# An Antibody Fv Against Holliday Junction Resolvase: Side-Chain Substitutions Across the Interface

## The starting design and its footprint

The target was Holliday junction resolvase, an enzyme that cuts four-way DNA junctions, and the sequence used may represent one domain of it. The binder was an antibody Fv, a paired heavy-chain and light-chain variable domain. Residues are numbered sequentially along each chain.

Target sequence: MIYQKIVINLEPKAQSRPRFARCGRGVVAYEKKEMRVWRAKCSELIEEAFRAEELMEGPLKIDVTFYILPPKYISSKKKLKEKLEAEEIFCDKKPDVDNYLKALLDSMTGVIFKDDGQVVECRARKLYSLKPRIEFEIKEMLDND

Starting binder: VH: EVQLVQSGPELKKPGASVKVSCKASGYKPKNFLINWVRQAPGQGLEWMGWIYDYFSVSTYADDFKGRFVFSLDTSVSTAYLQISSLKAEDTAVYYCERRYRFSNWGQGTLVTVSS VL: DIQVTQSPSSLSASVGDRVTITCITSTDTPLYLNWYQQKPGKVPKLLISGAYNLYPGVPSRFSGSGSGTDFTLTISSLQPEDVATYYCLQIYEELNTFGQGTKVEIK

Modelled complex:
């Protein structure tokens, strides 16, 4: 089963580092509420866009583009305007692309697929854009395609 | 199919508390996301907030921070809305709702707060 | 916080009329606006998600349009069973906001 390109008009957010709090005599790892809220929102928007009644089963391939809002040193330069509007400027700054991917895959769990272990092939990239968003395609792979 | 069945109507005095339940039948895995919506008599819909089990997070609209608490009991597939220190203006029908794939509304629970 | 202004607050039209309901948001909501129908004495129902996407089972006379801050629900030919109050809901941010509602009646 192949789905068309899905667009989530939500500013990409990378998986944050865990935080620690004292719990009695020990320490507990926890996650900021902002990260959990972002994933819940992303998950809701994916469910609206995906609209399938059943989760995808079997091995999956995903292709993702994260469109990141540019910093001022890029957005303010007139000589970069055309390339920025064409979305041709790679984001080669932190946060890392794998952290963006982790947050997105977590948001897909229970909405597109049962377990992100089903993803057997994955491509991801970061670009600057004045229209921050996430675009992805996902398809089921049968046998060893 | 998912159906949302809410607890029955409540008549309360100011200062009391109430706990409205919303039981899902046909519950699917851990992504149990429930919105809560209020409708005062003769008025429009107000979004109160949501609770999402999978990410262990609740979000409340500004007017509902404080006295309103969402919770989930996944062992019985039930969401709860608790309202403390009830006021007359809390008189309303309270709906639970799940969106999109299995979009469904509970039948609503009338809470009447009267002195 | 995104403000939502829905208009008109009520309207009365004849069977077969084209009916238009408008929602304006205080900030761009990139297509994250839903439309709901609530018939008298009934629970609300989702009509349109993502500004344009007709929910399964909803009659094709309902359509959504708009972008940015201006969104419209259209009923191309009003039917007696369309007597209801209609609400838009913005869902772009983590906090959602309903419009005030539009009561639609038959003359």
């Amino acid at each position: 089963m192949i789905y068309q390109k899905i667009v989530i008009n939500l500013e990409p957010k990378a998986q944050s580092r865990p935080r620690f709090a004292r719990c009695g005599r020990g320490v507990v790892a926890y996650e900021k509420k902002e990260m959990r809220v972002w994933r819940a929102k992303c998950s809701e928007l994916i469910e609206e866009a995906f609209r399938a009644e059943e989760l995808m089963e079997g091995p999956l391939k995903i292709d993702v583009t994260f469109y990141i809002l540019p910093p001022k040193y890029i957005s303010s330069k007139k000589k970069l305007k055309e390339k920025l509007e064409a979305e041709e400027i790679f984001c080669d700054k932190k946060p890392d692309v794998d952290n963006y991917l982790k947050a997105l895959l977590d948001s897909m769990t229970g909405v597109i697929f049962k377990d992100d272990g089903q993803v057997v092939e994955c491509r991801a990239r970061k670009l600057y854009s004045l229209k921050p968003r996430i675009e992805f395609e996902i398809k089921e792979m049968l046998d060893n395609d | 199919e998912v159906q949302l069945v809410q607890s029955g109507p409540e008549l309360k005095k100011p200062g009391a508390s109430v706990k409205v339940s919303c039981k899902a039948s046909g519950y699917k895995p851990k992504n149990f996301l429930i919105n809560w919506v209020r409708q005062a008599p003769g008025q429009g819909l107000e979004w109160m907030g949501w609770i999402y089990d999978y990410f262990s997070v609740s979000t409340y609209a500004d007017d509902f921070k404080g006295r309103f608490v969402f919770s989930l009991d996944t062992s019985v597939s039930t969401a709860y809305l608790q309202i403390s220190s009830l006021k007359a203006e809390d008189t309303a029908v309270y709906y639970c709702e799940r969106r999109y794939r299995f979009s469904n509304w509970g039948q609503g629970t009338l809470v009447t707060v009267s002195s | 916080d995104i403000q939502v202004t829905q208009s008109p607050s009520s309207l009365s039209a004849s069977v077969g009329d084209r009916v238009t309901i408008t929602c304006i948001t205080s900030t761009d909501t990139p297509l994250y606006l839903n439309w709901y129908q609530q018939k008298p004495g009934k629970v609300p129902k989702l009509l349109i998600s993502g500004a344009y996407n007709l929910y399964p089972g909803v009659p094709s006379r309902f359509s959504g349009s708009g972008s940015g801050t201006d969104f419209t629900l259209t009923i191309s030919s009003l039917q007696p069973e369309d007597v209801a109050t209609y609400y838009c809901l913005q869902i772009y941010e983590e906090l959602n906001t309903f419009g005030q509602g539009t009561k639609v009646e038959i003359k």

In the modelled complex, the antibody sat mainly on a target helix running from Arg36 to Glu48. This surface was mixed: Glu44, Glu47 and Glu48 made one stretch acidic, whereas Val37, Trp38 and Ala40 offered apolar surface beside the basic Arg39 and Lys41. Heavy-chain Arg98 and Arg99 formed salt bridges with Glu47 and Glu44, and heavy-chain Phe55 lay against Arg39, Ala40 and Asp106. The light chain reached Asn9, Val37, Lys41 and Glu48.

Every structure and every outcome below is a prediction model's view of the interface, not a laboratory result. Each mutant was compared with the baseline, the best design up to that point.

## Heavy-chain CDR-H3 and the light-chain loops

The first mutant carried heavy-chain Y100K and F102Y with light-chain G50R. Tyr100 had rested against target Glu44, Glu47 and Glu48, Phe102 had lightly met Glu47 and Glu53, and Gly50 had grazed Glu48. The predicted direction of binding was steeply downward, and the baseline was kept. The model gave no dependable placement for the new side chains. Added positive charge should have suited these glutamates, so simple electrostatics did not explain the fall.

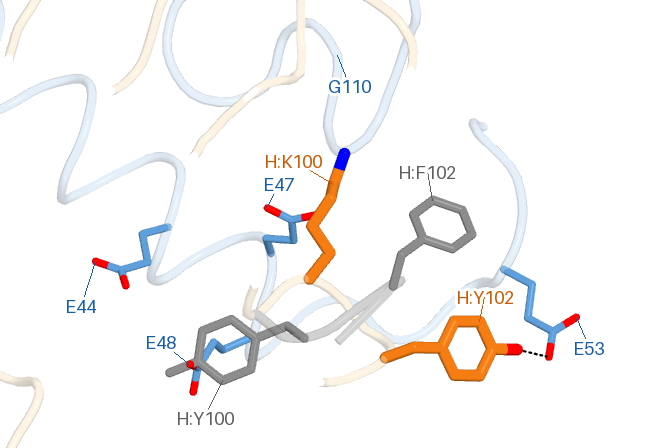
Close-up of heavy-chain Y100K and F102Y, with old side chains gray, new ones orange, and target Glu44, Glu47, Glu48, Glu53 and Gly110 blue. Here and below, any dashes link polar atoms that lie close in one sampled model; the discussion ignores those that don't recur across predictions.

The next mutant combined heavy-chain R98Y with light-chain S49D and E94R. Arg98 had formed a salt bridge with target Glu47, Ser49 had hydrogen-bonded to Glu48, and Glu94 had lain against Val37. The baseline was predicted to remain by far the better binder, and it stayed in place. The new contacts could not be read reliably. Losing a positive charge near Glu47 and adding a negative one near Glu48 may both have contributed.

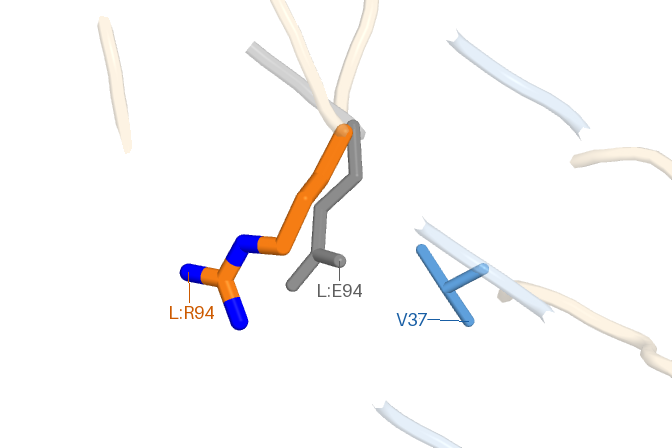
Close-up of light-chain E94R, laid onto the earlier design's pose, with target Val37.

Three light-chain substitutions followed together: P30S, N53E and Y55W. Pro30 had made slight contact with target Asn9, Asn53 had hydrogen-bonded to Glu48, and Tyr55 had skimmed Arg51. Binding was predicted to be severely impaired, and the baseline was unchanged. Again no trustworthy arrangement emerged. Repulsion between the new Glu53 and target Glu48 was one plausible cause, but the three changes could not be separated.

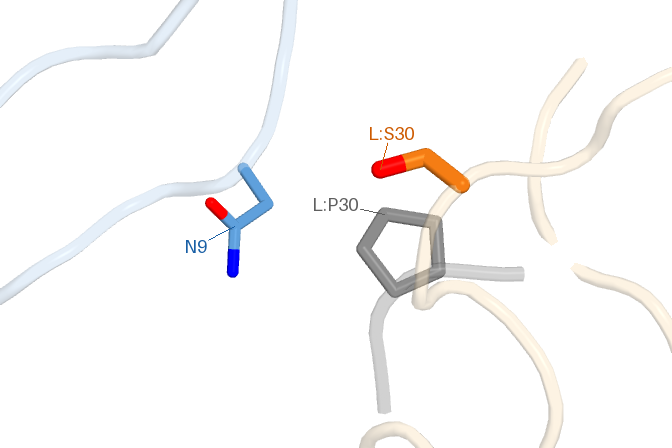
Close-up of light-chain P30S, with target Asn9.

A single light-chain substitution, E93L, altered CDR-L3, where Glu93 had made only marginal contact with target Lys41. Through this change the binder's predicted affinity rose, and the mutant became the baseline. Leu93 now nestled against Val37, Trp38 and Lys41. Elsewhere, heavy-chain Asn35 gained a hydrogen bond to Glu44 and Arg99 a salt bridge with Glu48, while heavy-chain Tyr54 lost its contact with Thr109. The likely reason was that an apolar side chain suited Val37 and Trp38 better than a charged one.

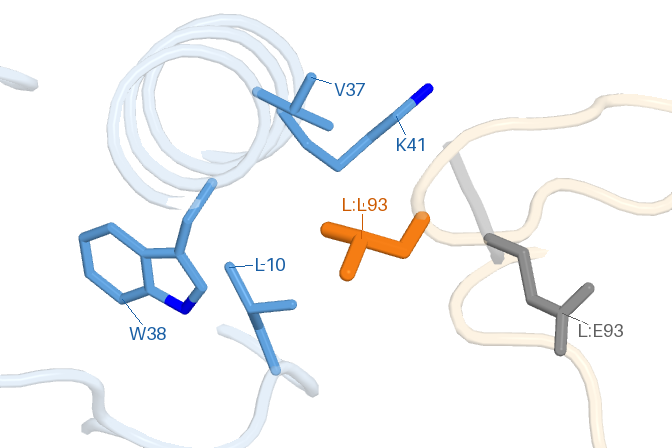
Close-up of light-chain E93L, with target Leu10, Val37, Trp38 and Lys41.

## Heavy-chain loops over the acidic helix and Asp106

Heavy-chain L33R, F55Y and Y100S were then introduced together. Leu33 had leaned on target Glu44. Phe55 had covered Arg39 and Ala40 while its backbone hydrogen-bonded to Arg36, and Tyr100 had touched Glu47, also through a backbone hydrogen bond. The mutant was predicted to bind more tightly and became the baseline. Arg33 formed salt bridges with Glu44 and Glu47. Tyr55 kept its earlier contacts, reached Ser43, and gained a side-chain hydrogen bond to the backbone of Asp106. Ser100 kept contact with Glu47 but lost the backbone bond. Arg33's charge match was a plausible contributor, though no substitution was tested alone.

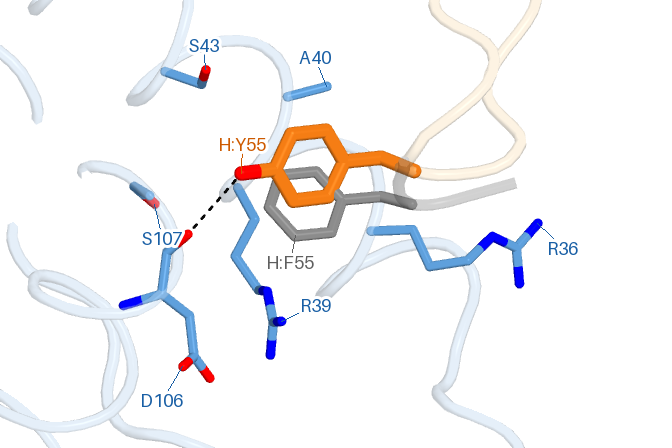
Close-up of heavy-chain F55Y, with target Arg36, Arg39, Ala40, Ser43, Asp106 and Ser107.

The same three heavy-chain positions changed again in R33H, Y55N and S100K. At this stage Arg33 bridged target Glu44 and Glu47, Tyr55 spanned Arg39, Ala40, Ser43 and Asp106, and Ser100 touched Glu47. The predicted direction of binding was strongly downward, so the baseline was retained. His33 still met Glu44 but made no salt bridge, Asn55 contacted only Arg36, and Lys100 stayed against Glu47. Heavy-chain Trp50 also lost Lys41 and Glu44. The missing salt bridges and the smaller side chain at position 55 together offered a reasonable explanation.

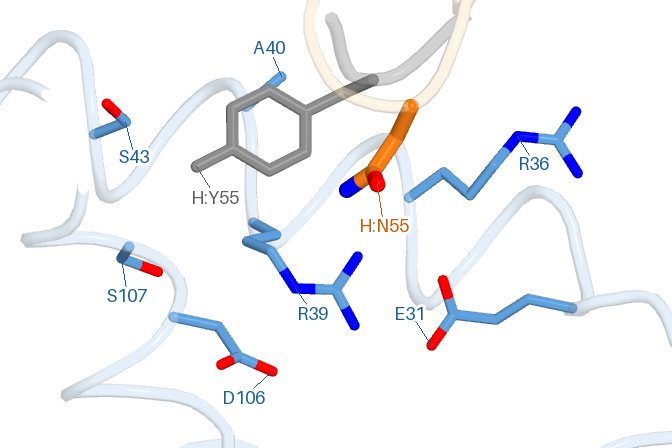
Close-up of heavy-chain Y55N, with target Glu31, Arg36, Arg39, Ala40, Ser43, Asp106 and Ser107.

Heavy-chain R101Y was made alone. Arg101 had shared a backbone-to-backbone hydrogen bond with target Glu47, lain against Arg51 and Ala52, and hydrogen-bonded through its side chain to the backbone of Ala52. The baseline was predicted to be much the better binder and was kept. Tyr101 preserved the bond to Glu47 and the contact with Arg51, but lost Ala52. Heavy-chain Trp50 and Val57 also lost contacts on the helix. In this setting, the loss of arginine's polar contact may have mattered.

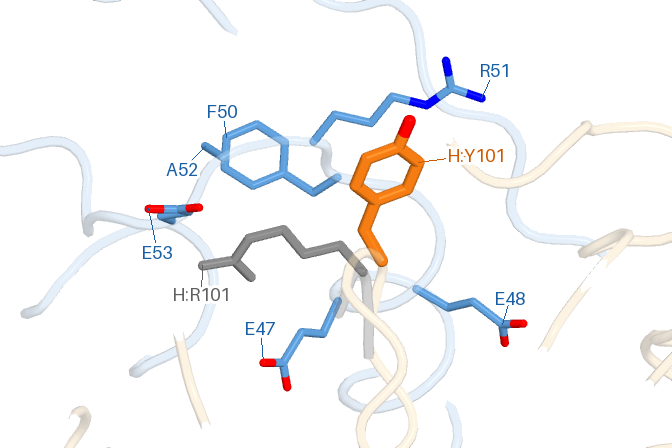
Close-up of heavy-chain R101Y, with target Glu47, Glu48, Phe50, Arg51, Ala52 and Glu53.

Another single substitution, heavy-chain K30T, fell in CDR-H1, where Lys30 had only brushed target Thr109 and Lys114. Binding was predicted to be badly impaired, and the baseline stood. Thr30 made a similarly faint contact with Gly110. Contacts this slight did not account for so large a drop.

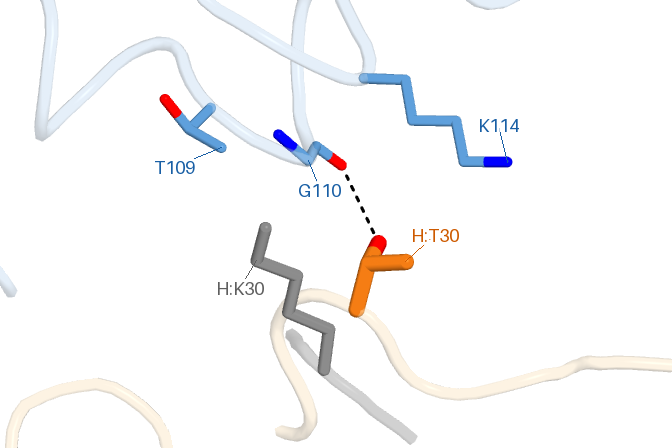
Close-up of heavy-chain K30T, with target Thr109, Gly110 and Lys114.

## Around Lys41, Glu44 and Asp106

Heavy-chain Y55F was combined with light-chain Y92I and N96D. Tyr55 had its broad set of contacts from Arg36 to Asp106, whereas Tyr92 and Asn96 had each made only passing contact with target Lys41. Through these changes the predicted affinity fell, and the baseline was not replaced. Phe55 kept Arg39, Ala40 and Asp106 but lost Ser43 and both hydrogen bonds. Ile92 remained peripheral. Asp96 formed a salt bridge with Lys41 but also lay close to Glu44, and that repulsion may have offset the gain.

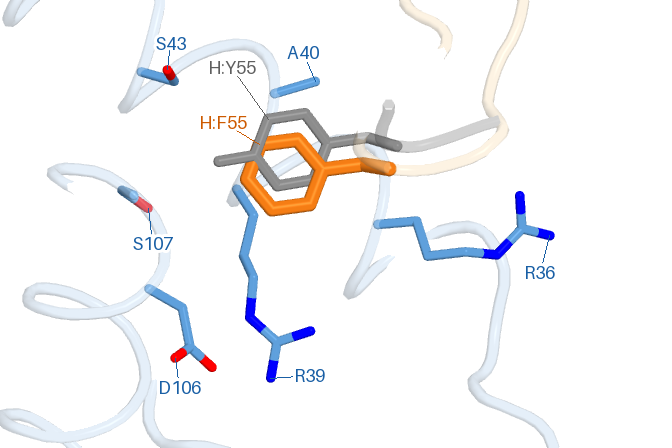
Close-up of heavy-chain Y55F, with target Arg36, Arg39, Ala40, Ser43, Asp106 and Ser107.

Heavy-chain R99K was tested alone. Arg99 had formed salt bridges with target Glu44 and Glu48 despite lying near the like-charged Lys41. The mutant was predicted to bind far more loosely, and the baseline remained. Lys99 kept only the bridge to Glu48, and heavy-chain Trp50 lost its contact with Glu44. Both side chains are positively charged, so the larger charged group of arginine was probably better suited to engaging two acids.

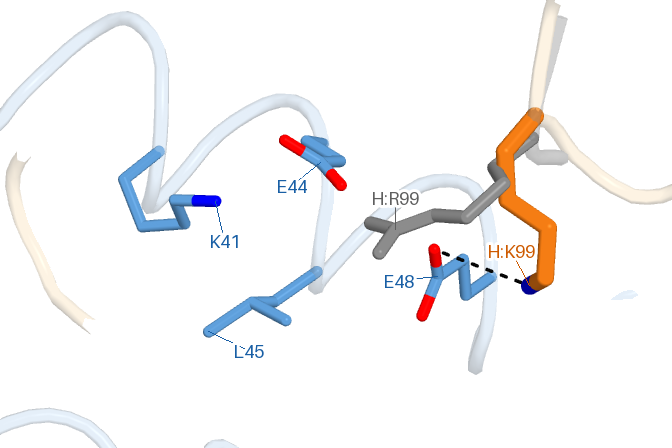
Close-up of heavy-chain R99K, with target Lys41, Glu44, Leu45 and Glu48.

The next mutant carried heavy-chain P29K, Y54K and Y55F. Pro29 and Tyr54 had held no lasting contact with the target, while Tyr55 had retained its contacts from Arg36 to Asp106. The predicted direction of binding was upward, and this mutant became the baseline. Lys29 reached Glu47, Glu53 and Val111, with side-chain hydrogen bonds to the backbones of Ala52 and Val111. Lys54 formed a salt bridge with Asp106 and hydrogen-bonded to the backbones of Asp106 and Thr109. Phe55 lost the side-chain hydrogen bond but kept the surrounding contacts. The new lysines probably helped by meeting acidic and polar groups, although their shares could not be separated.

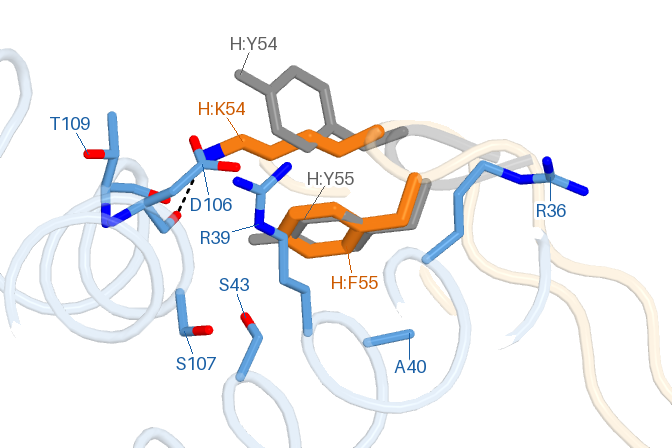
Close-up of heavy-chain Y55F and Y54K, with target Arg36, Arg39, Ala40, Ser43, Asp106, Ser107 and Thr109.

## CDR-H3 and the light-chain contact with Asn9

Heavy-chain R101Y returned, now with light-chain L31G and Y92G. Arg101 had contacted target Arg51 and hydrogen-bonded to its backbone. Leu31 had touched Leu10 while its backbone bonded to Asn9, and Tyr92 had scarcely met Lys41. The baseline was predicted to be matched, not surpassed, and was kept. Tyr101 retained Arg51, Gly31 lost its contacts, and Gly92 gained a backbone hydrogen bond to Lys41. Lys29 already held the backbone of Ala52, which may have made Arg101 less critical than before.

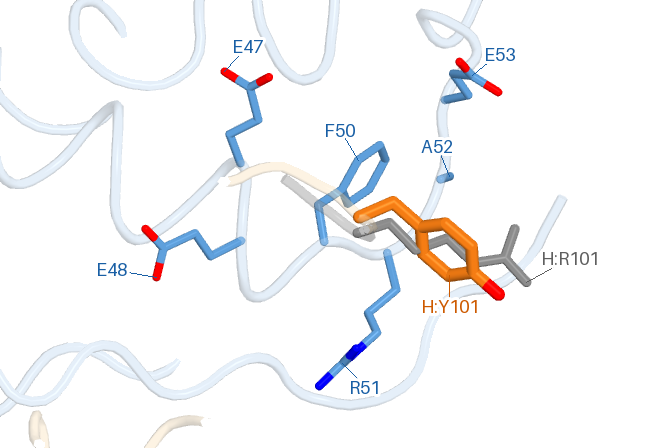
Close-up of heavy-chain R101Y, with target Glu47, Glu48, Phe50, Arg51, Ala52 and Glu53.

Heavy-chain S56D and R101Y were next joined by light-chain P30I. Ser56 had offered a backbone hydrogen bond to target Arg36, Arg101 had held Arg51, and Pro30 had made no stable contact. Binding was predicted to be preserved, and the baseline was not replaced. Asp56 kept the backbone bond, Tyr101 spread over Arg51, Ala52 and Glu53, and Ile30 just reached Asn9. Light-chain Tyr32 lost its hydrogen bond to Asn9. Tyrosine's broad contact may have compensated for the lost arginine.

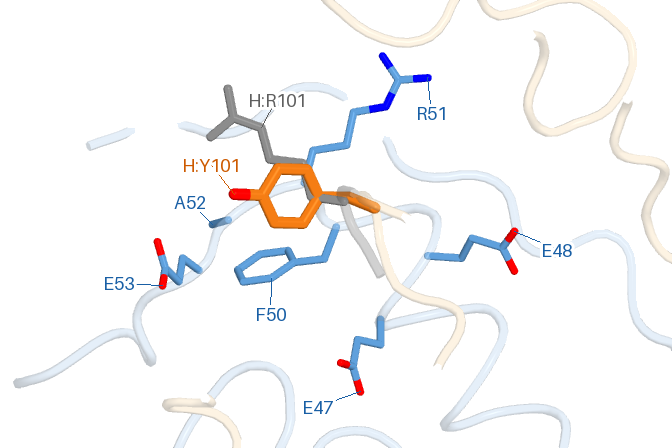
Close-up of heavy-chain R101Y in this mutant, with target Glu47, Glu48, Phe50, Arg51, Ala52 and Glu53.

Heavy-chain K30T was then paired with light-chain I91Q and N96D. Lys30 had met target Gly110 only faintly, Ile91 had rested on Lys41, and Asn96 had lain at the edge of Lys41. Through these changes the predicted affinity fell, leaving the baseline in place. Thr30 gained a backbone-to-backbone hydrogen bond with Gly110, Gln91 hydrogen-bonded to Lys41 and Glu48, and Asp96 bridged Lys41 while again approaching Glu44. That unfavorable proximity was a possible cause, since the other new contacts looked favorable.

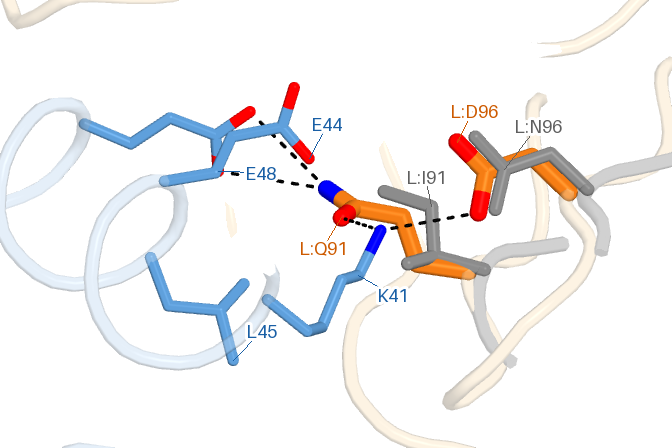
Close-up of light-chain I91Q and N96D, with target Lys41, Glu44, Leu45 and Glu48.

Three light-chain substitutions, L31I, Y32D and I91V, came next. Leu31 had contacted target Asn9 and Leu10, Tyr32 had touched Asn9 and Leu45 with a side-chain hydrogen bond to the backbone of Asn9, and Ile91 had covered Lys41. The mutant was predicted to bind about as before, so the baseline stayed. Ile31 kept its contacts and added Leu45, and Val91 kept Lys41. Asp32 lost its contacts and sat near Glu48. The apolar gain at position 31 may have balanced that loss.

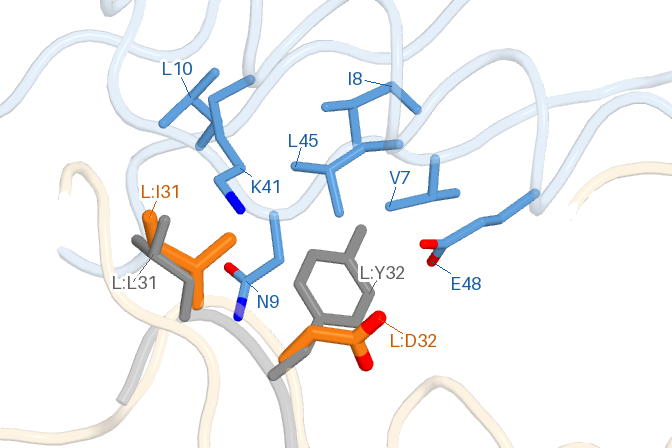
Close-up of light-chain L31I and Y32D, with target Val7, Ile8, Asn9, Leu10, Lys41, Leu45 and Glu48.

Heavy-chain K28I, S100T and F102M were made together. Lys28 had lain along target Glu53 and Glu54, Ser100 against Glu47, and Phe102 against Glu53. The predicted direction of binding was downward, and the baseline was retained. Ile28 and Met102 made no lasting contact, while Thr100 kept Glu47. Lys29 also lost Glu47, Glu53 and its hydrogen bond to Ala52. Replacing a positive charge with an apolar side chain beside two acids was a likely contributor.

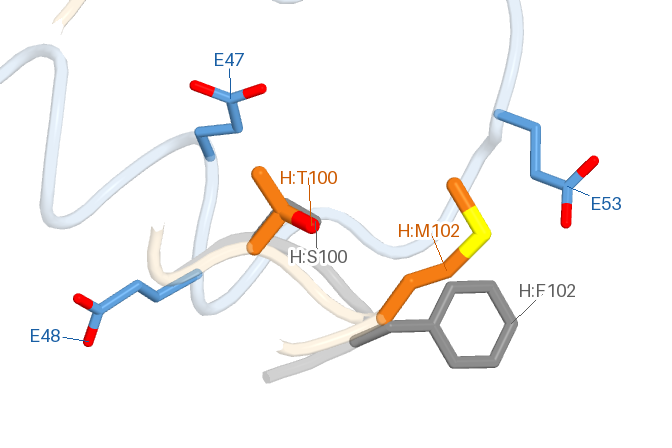
Close-up of heavy-chain S100T and F102M, with target Glu47, Glu48 and Glu53.

## The complete interface

The best design overall was the mutant that introduced heavy-chain Lys29 and Lys54. Relative to the start it carried heavy-chain P29K, L33R, Y54K and Y100S with light-chain E93L; heavy-chain position 55 had returned to phenylalanine. It was predicted to bind far better than the starting design.

Final binder: VH: EVQLVQSGPELKKPGASVKVSCKASGYKKKNFRINWVRQAPGQGLEWMGWIYDKFSVSTYADDFKGRFVFSLDTSVSTAYLQISSLKAEDTAVYYCERRSRFSNWGQGTLVTVSS VL: DIQVTQSPSSLSASVGDRVTITCITSTDTPLYLNWYQQKPGKVPKLLISGAYNLYPGVPSRFSGSGSGTDFTLTISSLQPEDVATYYCLQIYLELNTFGQGTKVEIK

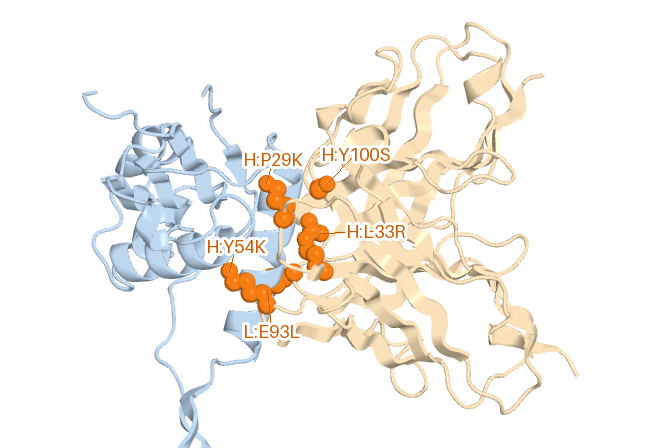
The whole final complex, with the target pale blue, the binder pale orange, and the side chains that differ from the start shown as orange spheres.

## What this target wants from a binder

The predictions favored positive charge from the heavy chain over the acidic helix. Arg99 had the clearest support, because lysine alone was much worse there. Arg33, facing Glu44 and Glu47, and Lys29 and Lys54, reaching toward Glu53 and Asp106, fitted the same pattern, but were tested only in combination. Charge was not sufficient in itself: Lys100 appeared in two heavily weakened mutants.

Heavy-chain position 55 favored an aromatic residue over Arg39 and Ala40. Both tyrosine and phenylalanine occurred in improved designs, whereas asparagine occurred in a much weaker one. Light-chain position 93 favored leucine against Val37 and Trp38, a result isolated by a single substitution.

Heavy-chain Lys30 was best kept, though its contacts did not show why. Arg101 depended on context, since tyrosine was costly early but tolerated later alongside other changes. Light-chain positions 30 to 32 also tolerated some changes in the later background.

New acids near Glu44 or Glu48 were best avoided. Light-chain Asp96 appeared in two weakened mutants, and Asp49 and Glu53 in others, always with companions; Asp32 was tolerated, so this remains a caution, not a rule.